Mutating an antibody Fv against a bacterial acyl-CoA-binding protein

The target was the acyl-CoA-binding protein of a Flavobacteriaceae bacterium, or a domain of it: MYITEVDLNRDFTSAVHFVNSYKEPIQPDILLRLYAYYRVASQNTSHSKKSEEPIIKAFKFNAILQVLHMDSAEAKKNYVELVREEFDFNKS

The starting Fv, numbered sequentially along each chain, was: VH: QVQLQQPGAELVKPGTSMKLSCKASGYTFTFFDMHWVKQRPGQGLEWIGMIDPYDGDTKYNENFKSKATLTVDKSSSTAYMQFSSLTSEDSAVYYCVRHLFFSDYPSGGFAYWGQGTTLTVSS VL: DIVLTQSPASLAVSLGQRATISCRASESVYDNGENYMHWYQQKPGQPPKLLIFRASLLDSGIPVRFSGSGSRTDFTLTINPVEADDVATYYCHQDDEYPLTFGSGTKLEIK

Structure prediction before any mutation:
């Protein structure tokens, strides 16, 4: 599917924007998987300036643990694939 | 489709307490924080606070900590804001609002707004 | 608290011209590679409507004549060309740091 990391990063960014703007209900287990892939795919230095949000709720943390073995590229591929499978998301 | 249903108007006397409701539908209620926003007539927007329906955890704007209490009923997918001792300064439109996604996921701002409850506190 | 200062408070623009609305944050809202600054349109008797999220991303269904730019503390909403349907009050909003805060609003009118 992906020939270069640039192509993967472009598709990942597009898929994230698609999910962030999606206005219809998303199945709970799909939401948690998207969240988990996103966290593993994204920057490691996680703490935002929202210093009052230091603790990830247990159900989110458990979802991250299930995919924590992936490297960033693998997590990005799985995020994009999940979005394509579950939504009418077009790679064009 | 995500919907946040609020009563249109409430008229109450000063010194009473009041509980505003926000019925959520079209999404998994416990996965998204519910926020509340105040808008006085002809004025801007003030964030009151938020509640995580999963465990009832709350954050408040300091200006509203003594005025408002946020709660949820998970079984009815309904968020509530209860006022202590209303005054004329509490007359405003109150919105329940939801972020586009999880609070610690890159936010898309407040994508979903209730129609608002117009609260009038009048003697 | 991050204070958002909008300018101007009001402006009148002819149909077909460009409108520019500024929002300045008292502290940077840039975090983890994103600017947590959002723009809303509000018409009388209606709730605010999300236009632009994370400084520059257009929400679904919003016309491309709306655009956002800026970073860290200085942000701009641009409407080009202005149409009659754009008569409204526009608000900026940050959700990088608690408490969440809004700008004081900019009222757009047609000349």
């Amino acid at each position: 599917m992906y020939i270069t990391e640039v192509d993967l990063n472009r598709d990942f960014t597009s898929a994230v924007h698609f999910v962030n703007s999606y206005k219809e209900p998303i199945q709970p287990d799909i939401l948690l998987r998207l969240y988990a892939y996103y966290r593993v795919a994204s920057q490691n230095t996680s703490h935002s300036k929202k210093s009052e949000e230091p603790i990830i709720k247990a159900f989110k943390f458990n979802a991250i643990l299930q995919v924590l073995h992936m490297d960033s590229a693998e997590a990005k591929k799985n995020y994009v694939e999940l979005v394509r499978e579950e939504f009418d998301f077009n790679k064009s | 489709q995500v919907q946040l249903q609020q009563p249109g108007a409430e008229l109450v006397k000063p010194g009473t307490s009041m509980k505003l409701s926000c019925k959520a539908s079209g999404y998994t209620f416990t996965f998204f924080d519910m926020h509340w926003v105040k808008q006085r007539p002809g004025q801007g927007l003030e964030w009151i606070g938020m509640i995580d329906p999963y465990d009832g955890d709350t954050k408040y704007n300091e200006n509203f900590k003594s005025k408002a209490t946020l709660t949820v009923d998970k079984s009815s997918s309904t968020a509530y804001m209860q006022f202590s001792s209303l005054t004329s300064e509490d007359s405003a439109v109150y919105y329940c609002v939801r972020h586009l996604f999880f609070s610690d996921y890159p936010s898309g701002g407040f994508a979903y707004w209730g129609q608002g409850t117009t609260l009038t506190v009048s003697s | 608290d991050i204070v958002l200062t909008q300018s101007p408070a009001s402006l009148a623009v002819s149909l077909g011209q460009r409108a520019t609305i500024s929002c300045r944050a008292s502290e940077s809202v840039y975090d983890n590679g994103e600017n947590y600054m959002h723009w809303y349109q509000q018409k009388p008797g209606q709730p605010p409507k999300l236009l632009i999220f994370r400084a520059s991303l257009l929400d679904s269904g919003i016309p491309v004549r709306f655009s956002g730019s800026g970073s860290r503390t200085d942000f701009t909403l641009t409407i080009n060309p202005v149409e009659a349907d754009d008569v409204a009050t526009y608000y900026c909003h940050q959700d990088d740091e608690y408490p969440l805060t809004f700008g004081s609003g900019t009222k757009l009118e047609i000349k």

All structures and binding outcomes here were computational estimates, and none was measured.

The first mutant combined VH D104Y and P106T. D104 had formed salt bridges with target R39 and K60 and a hydrogen bond with Y35, while P106 lay against target Y38. The pair was predicted to diminish binding greatly, and no reliable complex emerged. Lost charge pairing or a less rigid CDR-H3 loop could have been responsible.

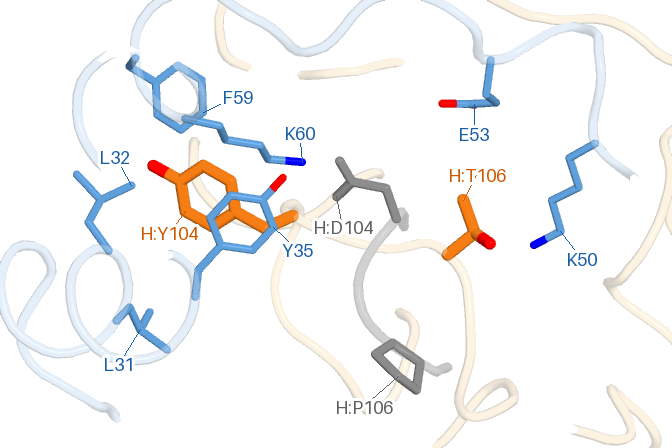
VH D104Y and P106T near target Y35 and K60, with old side chains gray, new ones orange and target residues blue. Only one of the repeated predictions is pictured each time, with dashes for its possible hydrogen bonds; only those that persist from model to model count as bonds in the text.

Next came VH F32E, F101G and F102T. On the target, F32 had touched L31, F101 had touched V19 and L31, and F102 had met L32, Y35 and K60. Predicted binding diminished, leaving the pose uncertain. Removing these rings probably left a largely hydrophobic patch poorly covered.

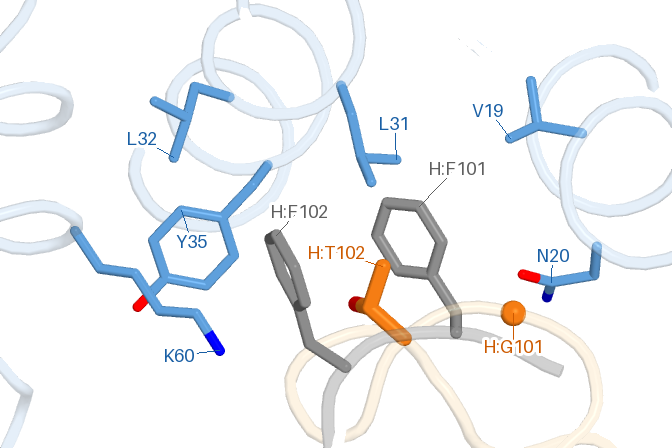
VH F101G and F102T beside target V19, L31, L32 and Y35.

VH F102Q was joined by VL D59S and D96N. F102 had rested on target L32, Y35 and K60, D59 had paired with target K23, and D96 had contacted target K49 and the K50 backbone. This was predicted to be damaging. The new contacts were unresolved, but the loss of a ring and of acids facing lysines offered plausible causes.

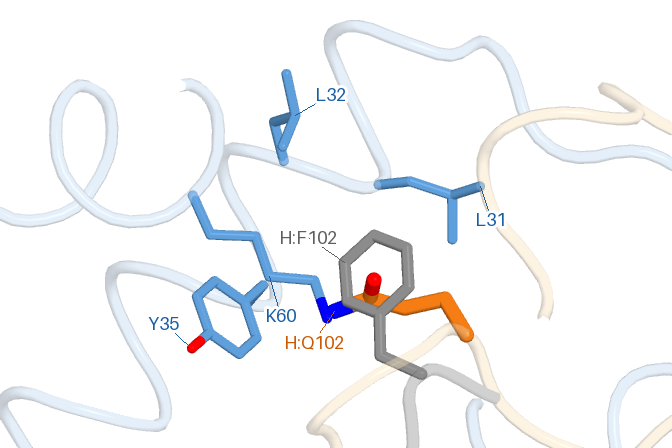
VH F102Q with target L32, Y35 and K60.

VH F102Q was also paired with VH F32I, which replaced the ring beside target L31. Binding was predicted to diminish, with no dependable pose. Isoleucine remained hydrophobic, so the polar glutamine seemed the likelier cause, although neither was tested alone.

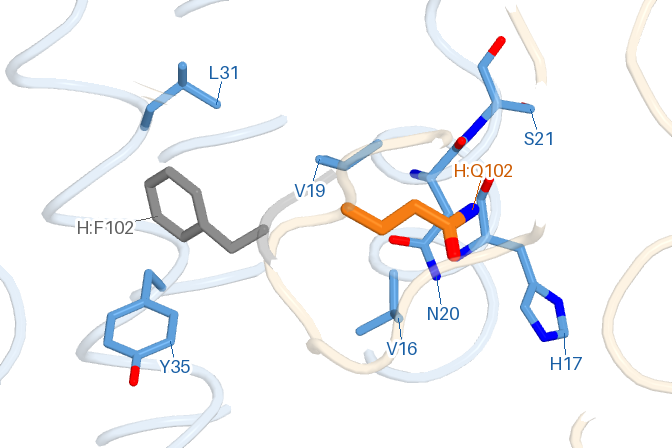
VH F102Q with target V19, N20, L31 and Y35.

VH F102K and Y105F altered two rings touching target Y35. Y105 had also contacted target N20 and Y38 and hydrogen-bonded to Y79. The prediction was severely damaging, and the Fv could not be placed reliably. A lysine near target K60 may have added repulsion to lost packing.

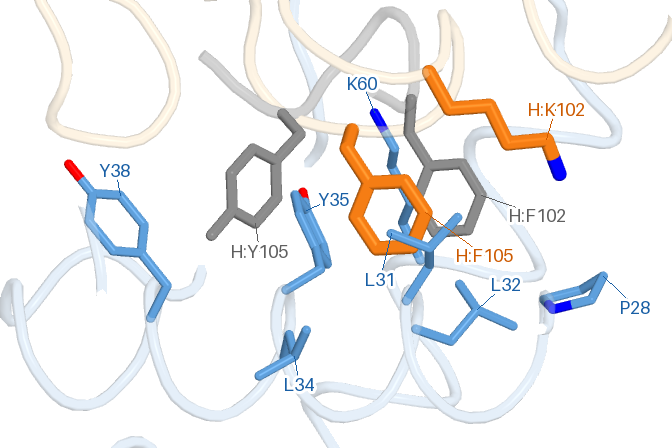
VH F102K and Y105F among target L32, Y35, Y38 and K60.

VH D104L and Y105V replaced the acid that bridged target R39 and K60 and the ring that met target Y35 and Y38. Together they greatly diminished predicted binding. No trustworthy structure resulted, but aliphatic side chains could supply neither salt bridges nor a broad aromatic face, which probably mattered.

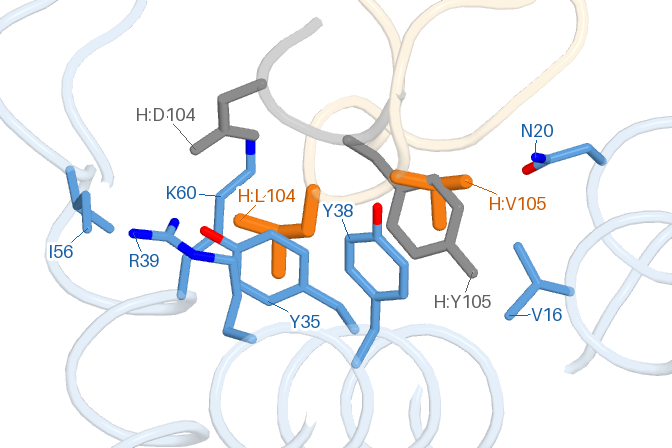
VH D104L and Y105V near target Y35, Y38, R39 and K60.

In VL, Y30T changed a residue without a consistent target contact, and E97T one that only grazed target K49 and K50. The pair was predicted to be tolerated, without gain, and the parent was kept. T30 stayed clear and T97 brushed the same lysines, suggesting that both sites were peripheral.

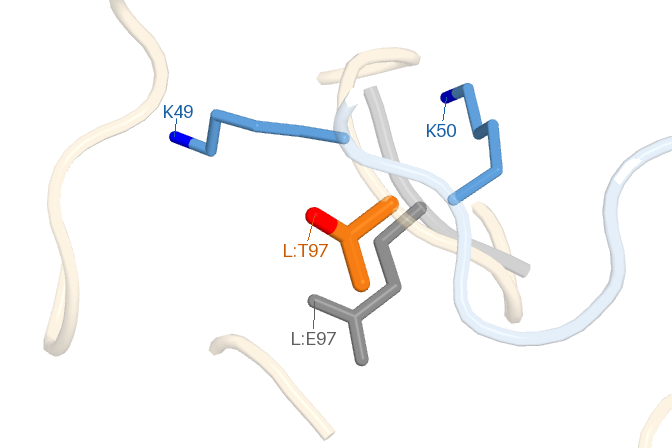
VL E97T beside target K49 and K50.

VH F102R and VL D31N changed the ring near target L32 and K60 and an aspartate that touched target S48 and hydrogen-bonded to the K49 backbone. They were predicted to be highly damaging, and the pose was unresolved. Both made the Fv more positive near target lysines, a likely mismatch.

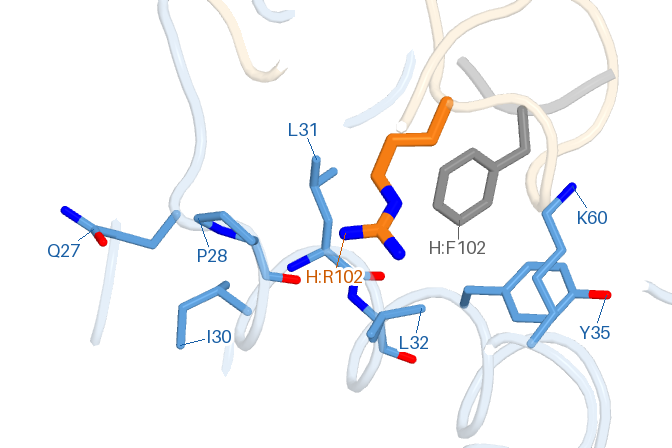
VH F102R with target L31, L32, Y35 and K60.

Another mutant carried VH Y27D and Y105F with VL F53I. Y27 had lacked a stable partner, Y105 had hydrogen-bonded to target Y79, and framework F53 had skimmed target N20. Predicted binding was essentially unchanged, so the parent stayed. In a shifted pose, F105 lay against target Y35, Y38 and Y79, while VH D52, D55 and D57 lost their salt bridges to target K57. New packing on target E53, I55 and I56 may have compensated.

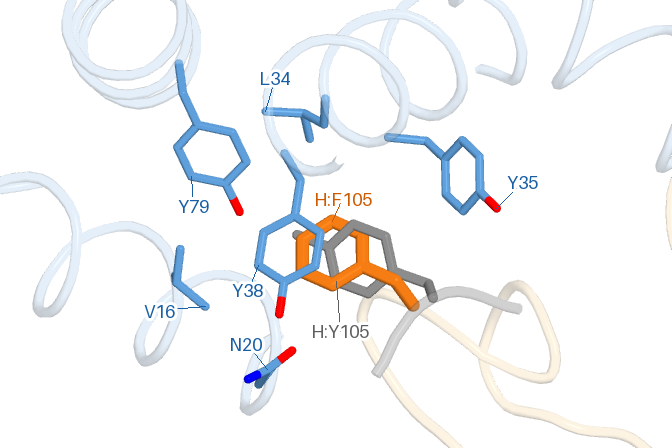
VH Y105F among target Y35, Y38 and Y79.

VH D104T and Y112M were combined with VL D59N. D104 had bridged target R39 and K60, Y112 had contacted target K23 and the Y22 backbone, and D59 had paired with K23. The set was predicted to be tolerated but was not adopted. The Fv shifted, with T104 hydrogen-bonding to target E53, N59 to target H17, and M112 still touching K23. VH D52 now paired with target K60, so rearrangement apparently offset the loss of D104.

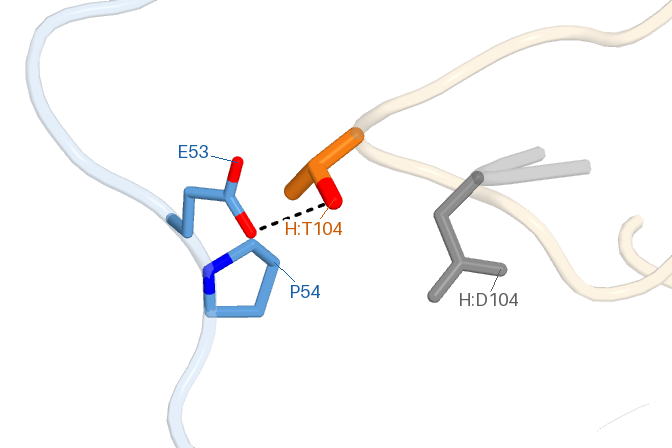
VH D104T near target E53 and P54.

VH F102W, VH P106V and VL L57K altered residues that had rested on target L32, Y38 and H17, respectively. Binding was predicted to diminish sharply, and no credible pose was found. Tryptophan may have been too bulky, though the lost proline or added charge could equally have been responsible.

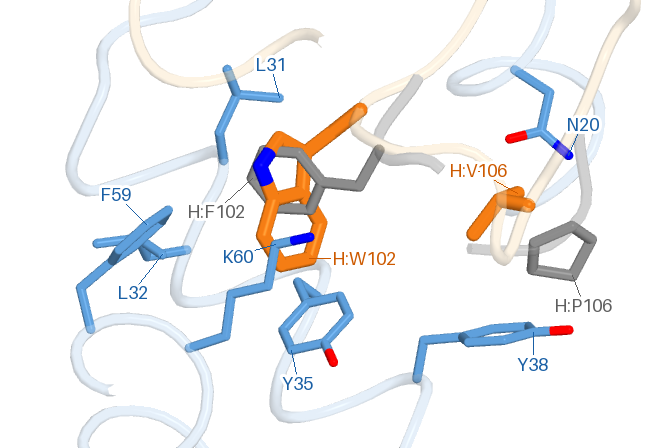
VH F102W and P106V with target L32, Y35, Y38 and K60.

VH L100G and F101W came with VL N32D. On the target, L100 had touched N20 and S21, F101 had touched V19 and L31, and N32 had hydrogen-bonded to the S46 backbone. The combination was predicted to be damaging. With the geometry uncertain, a looser loop and an oversized ring were only possible explanations.

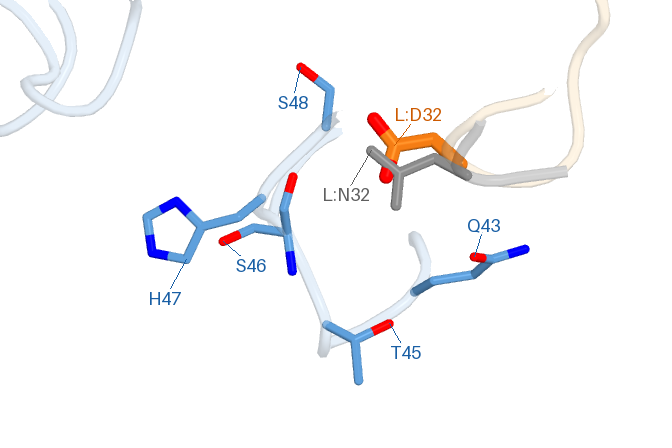
VL N32D beside target S46, H47 and S48.

VH H99K in CDR-H3 and VL V29S in CDR-L1 replaced residues with no persistent target contact. They were predicted to boost binding, and this mutant became the parent. S29 made no steady contact, and K99 sat near the like charge of target K49, so neither explained the gain directly. The benefit may have been indirect, since VL F53 and R54 engaged target N20 and VL S60 hydrogen-bonded to the target S21 backbone.

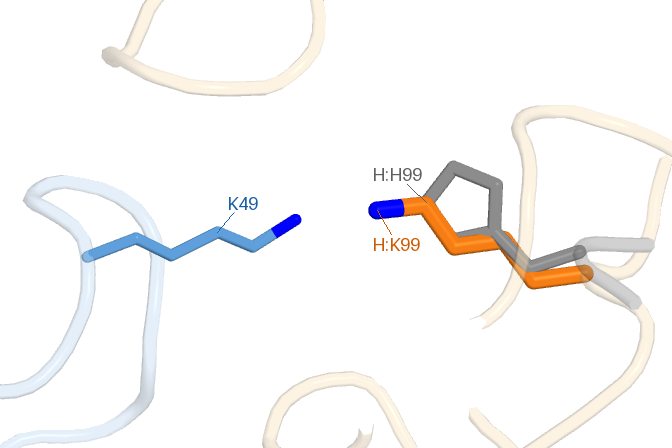
VH H99K with target K49.

The new parent received VL N32W, F53V and L100M. Here N32 had hydrogen-bonded to the target H47 backbone, F53 had covered target N20 and S21, and L100 had grazed target S51. Predicted binding diminished steeply, without a reliable pose. Crowding of the target loop by tryptophan, or lost packing at VL 53, may have contributed.

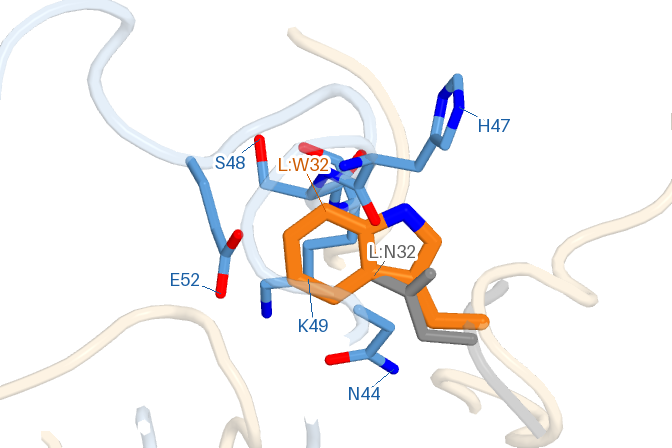
VL N32W near target H47, S48 and K49.

VH Y54L and F101V were made with VL E97Y. Their target partners had been K57 and F59 for Y54, V19 and L31 for F101, and K50 for E97. The mutant was predicted to be very damaging. L54 kept only F59, V101 moved to target N20, and Y97 touched target K49. VH Y105 also lost target Y79, and VH P106 its hydrogen bond to N20, suggesting that CDR-H3 was less well seated.

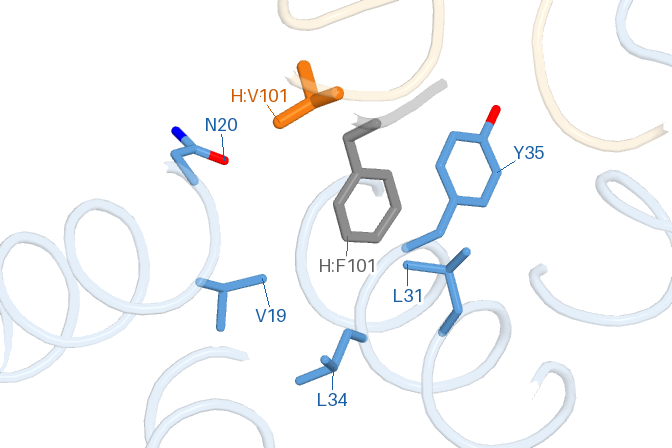
VH F101V among target V19, N20 and L31.

VH L100S was combined with VL N35D and D96E. L100 had lain against target N20 and S21, N35 had no regular partner, and D96 had made backbone hydrogen bonds with target K50 and S51. The set was predicted to be strongly advantageous and was carried into the parent. S100 hydrogen-bonded to the N20 backbone, and neighbouring VH F101 reached target L34. D35 made no steady contact, and E96 only brushed target K49. A small polar residue may have seated CDR-H3 better, and extra negative charge may have suited the lysine-rich target, but no mutation was isolated.

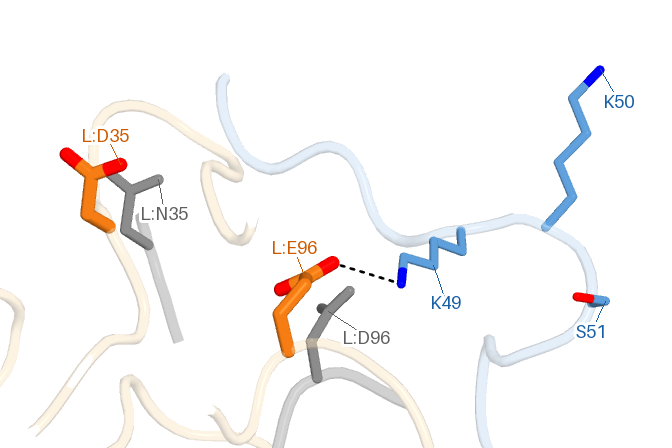
VL D96E and N35D with target K49, K50 and S51.

VH P106F was tried with VL N32S and L57N. P106 had touched target Y38 and hydrogen-bonded through its backbone to target N20, N32 had met target S46 and H47, and L57 had met target H17. Binding was predicted to diminish greatly, and the new contacts could not be assigned. As with threonine and valine at VH 106, a disturbed loop shape was plausible, though other mutations always accompanied the change.

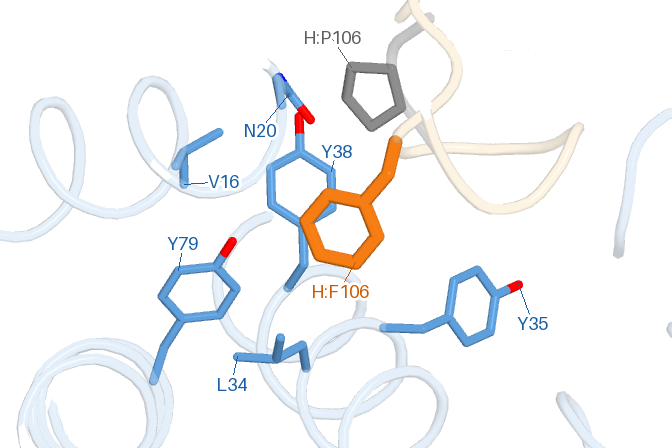
VH P106F near target N20, Y35 and Y38.

The best design overall carried VH H99K and L100S with VL V29S, N35D and D96E. Its interface was modelled with confidence, and it was predicted to bind far better than the starting Fv.

Its sequence was: VH: QVQLQQPGAELVKPGTSMKLSCKASGYTFTFFDMHWVKQRPGQGLEWIGMIDPYDGDTKYNENFKSKATLTVDKSSSTAYMQFSSLTSEDSAVYYCVRKSFFSDYPSGGFAYWGQGTTLTVSS VL: DIVLTQSPASLAVSLGQRATISCRASESSYDNGEDYMHWYQQKPGQPPKLLIFRASLLDSGIPVRFSGSGSRTDFTLTINPVEADDVATYYCHQDEEYPLTFGSGTKLEIK

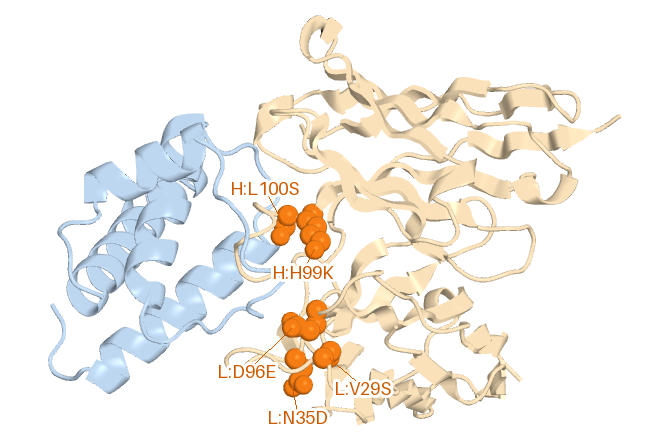
The final complex, with the target pale blue, the Fv pale orange and side chains differing from the start as orange spheres.

The predictions favored a binder centred on CDR-H3. Phenylalanines at VH 101 and 102, supported by VH F31 and F32, covered the target's helical patch around L31, L32 and Y35. An aromatic ring at VH 105 and proline at VH 106 met target Y38, while serine at VH 100 and VL F53 and R54 engaged target N20. Acids answered the target's basic residues: VH D104 for R39 and K60, VH D52, D55 and D57 for K57, and VL D59 for K23, although shifted poses could do without some of these pairs.

The changes to avoid were replacements of VH F101, F102 or P106, or of VL N32 beside the target's S46 and H47 loop. Every mutant that altered one of them diminished predicted binding, though always in combination with other mutations. The predicted gains came from mutants that preserved these residues and changed positions near them.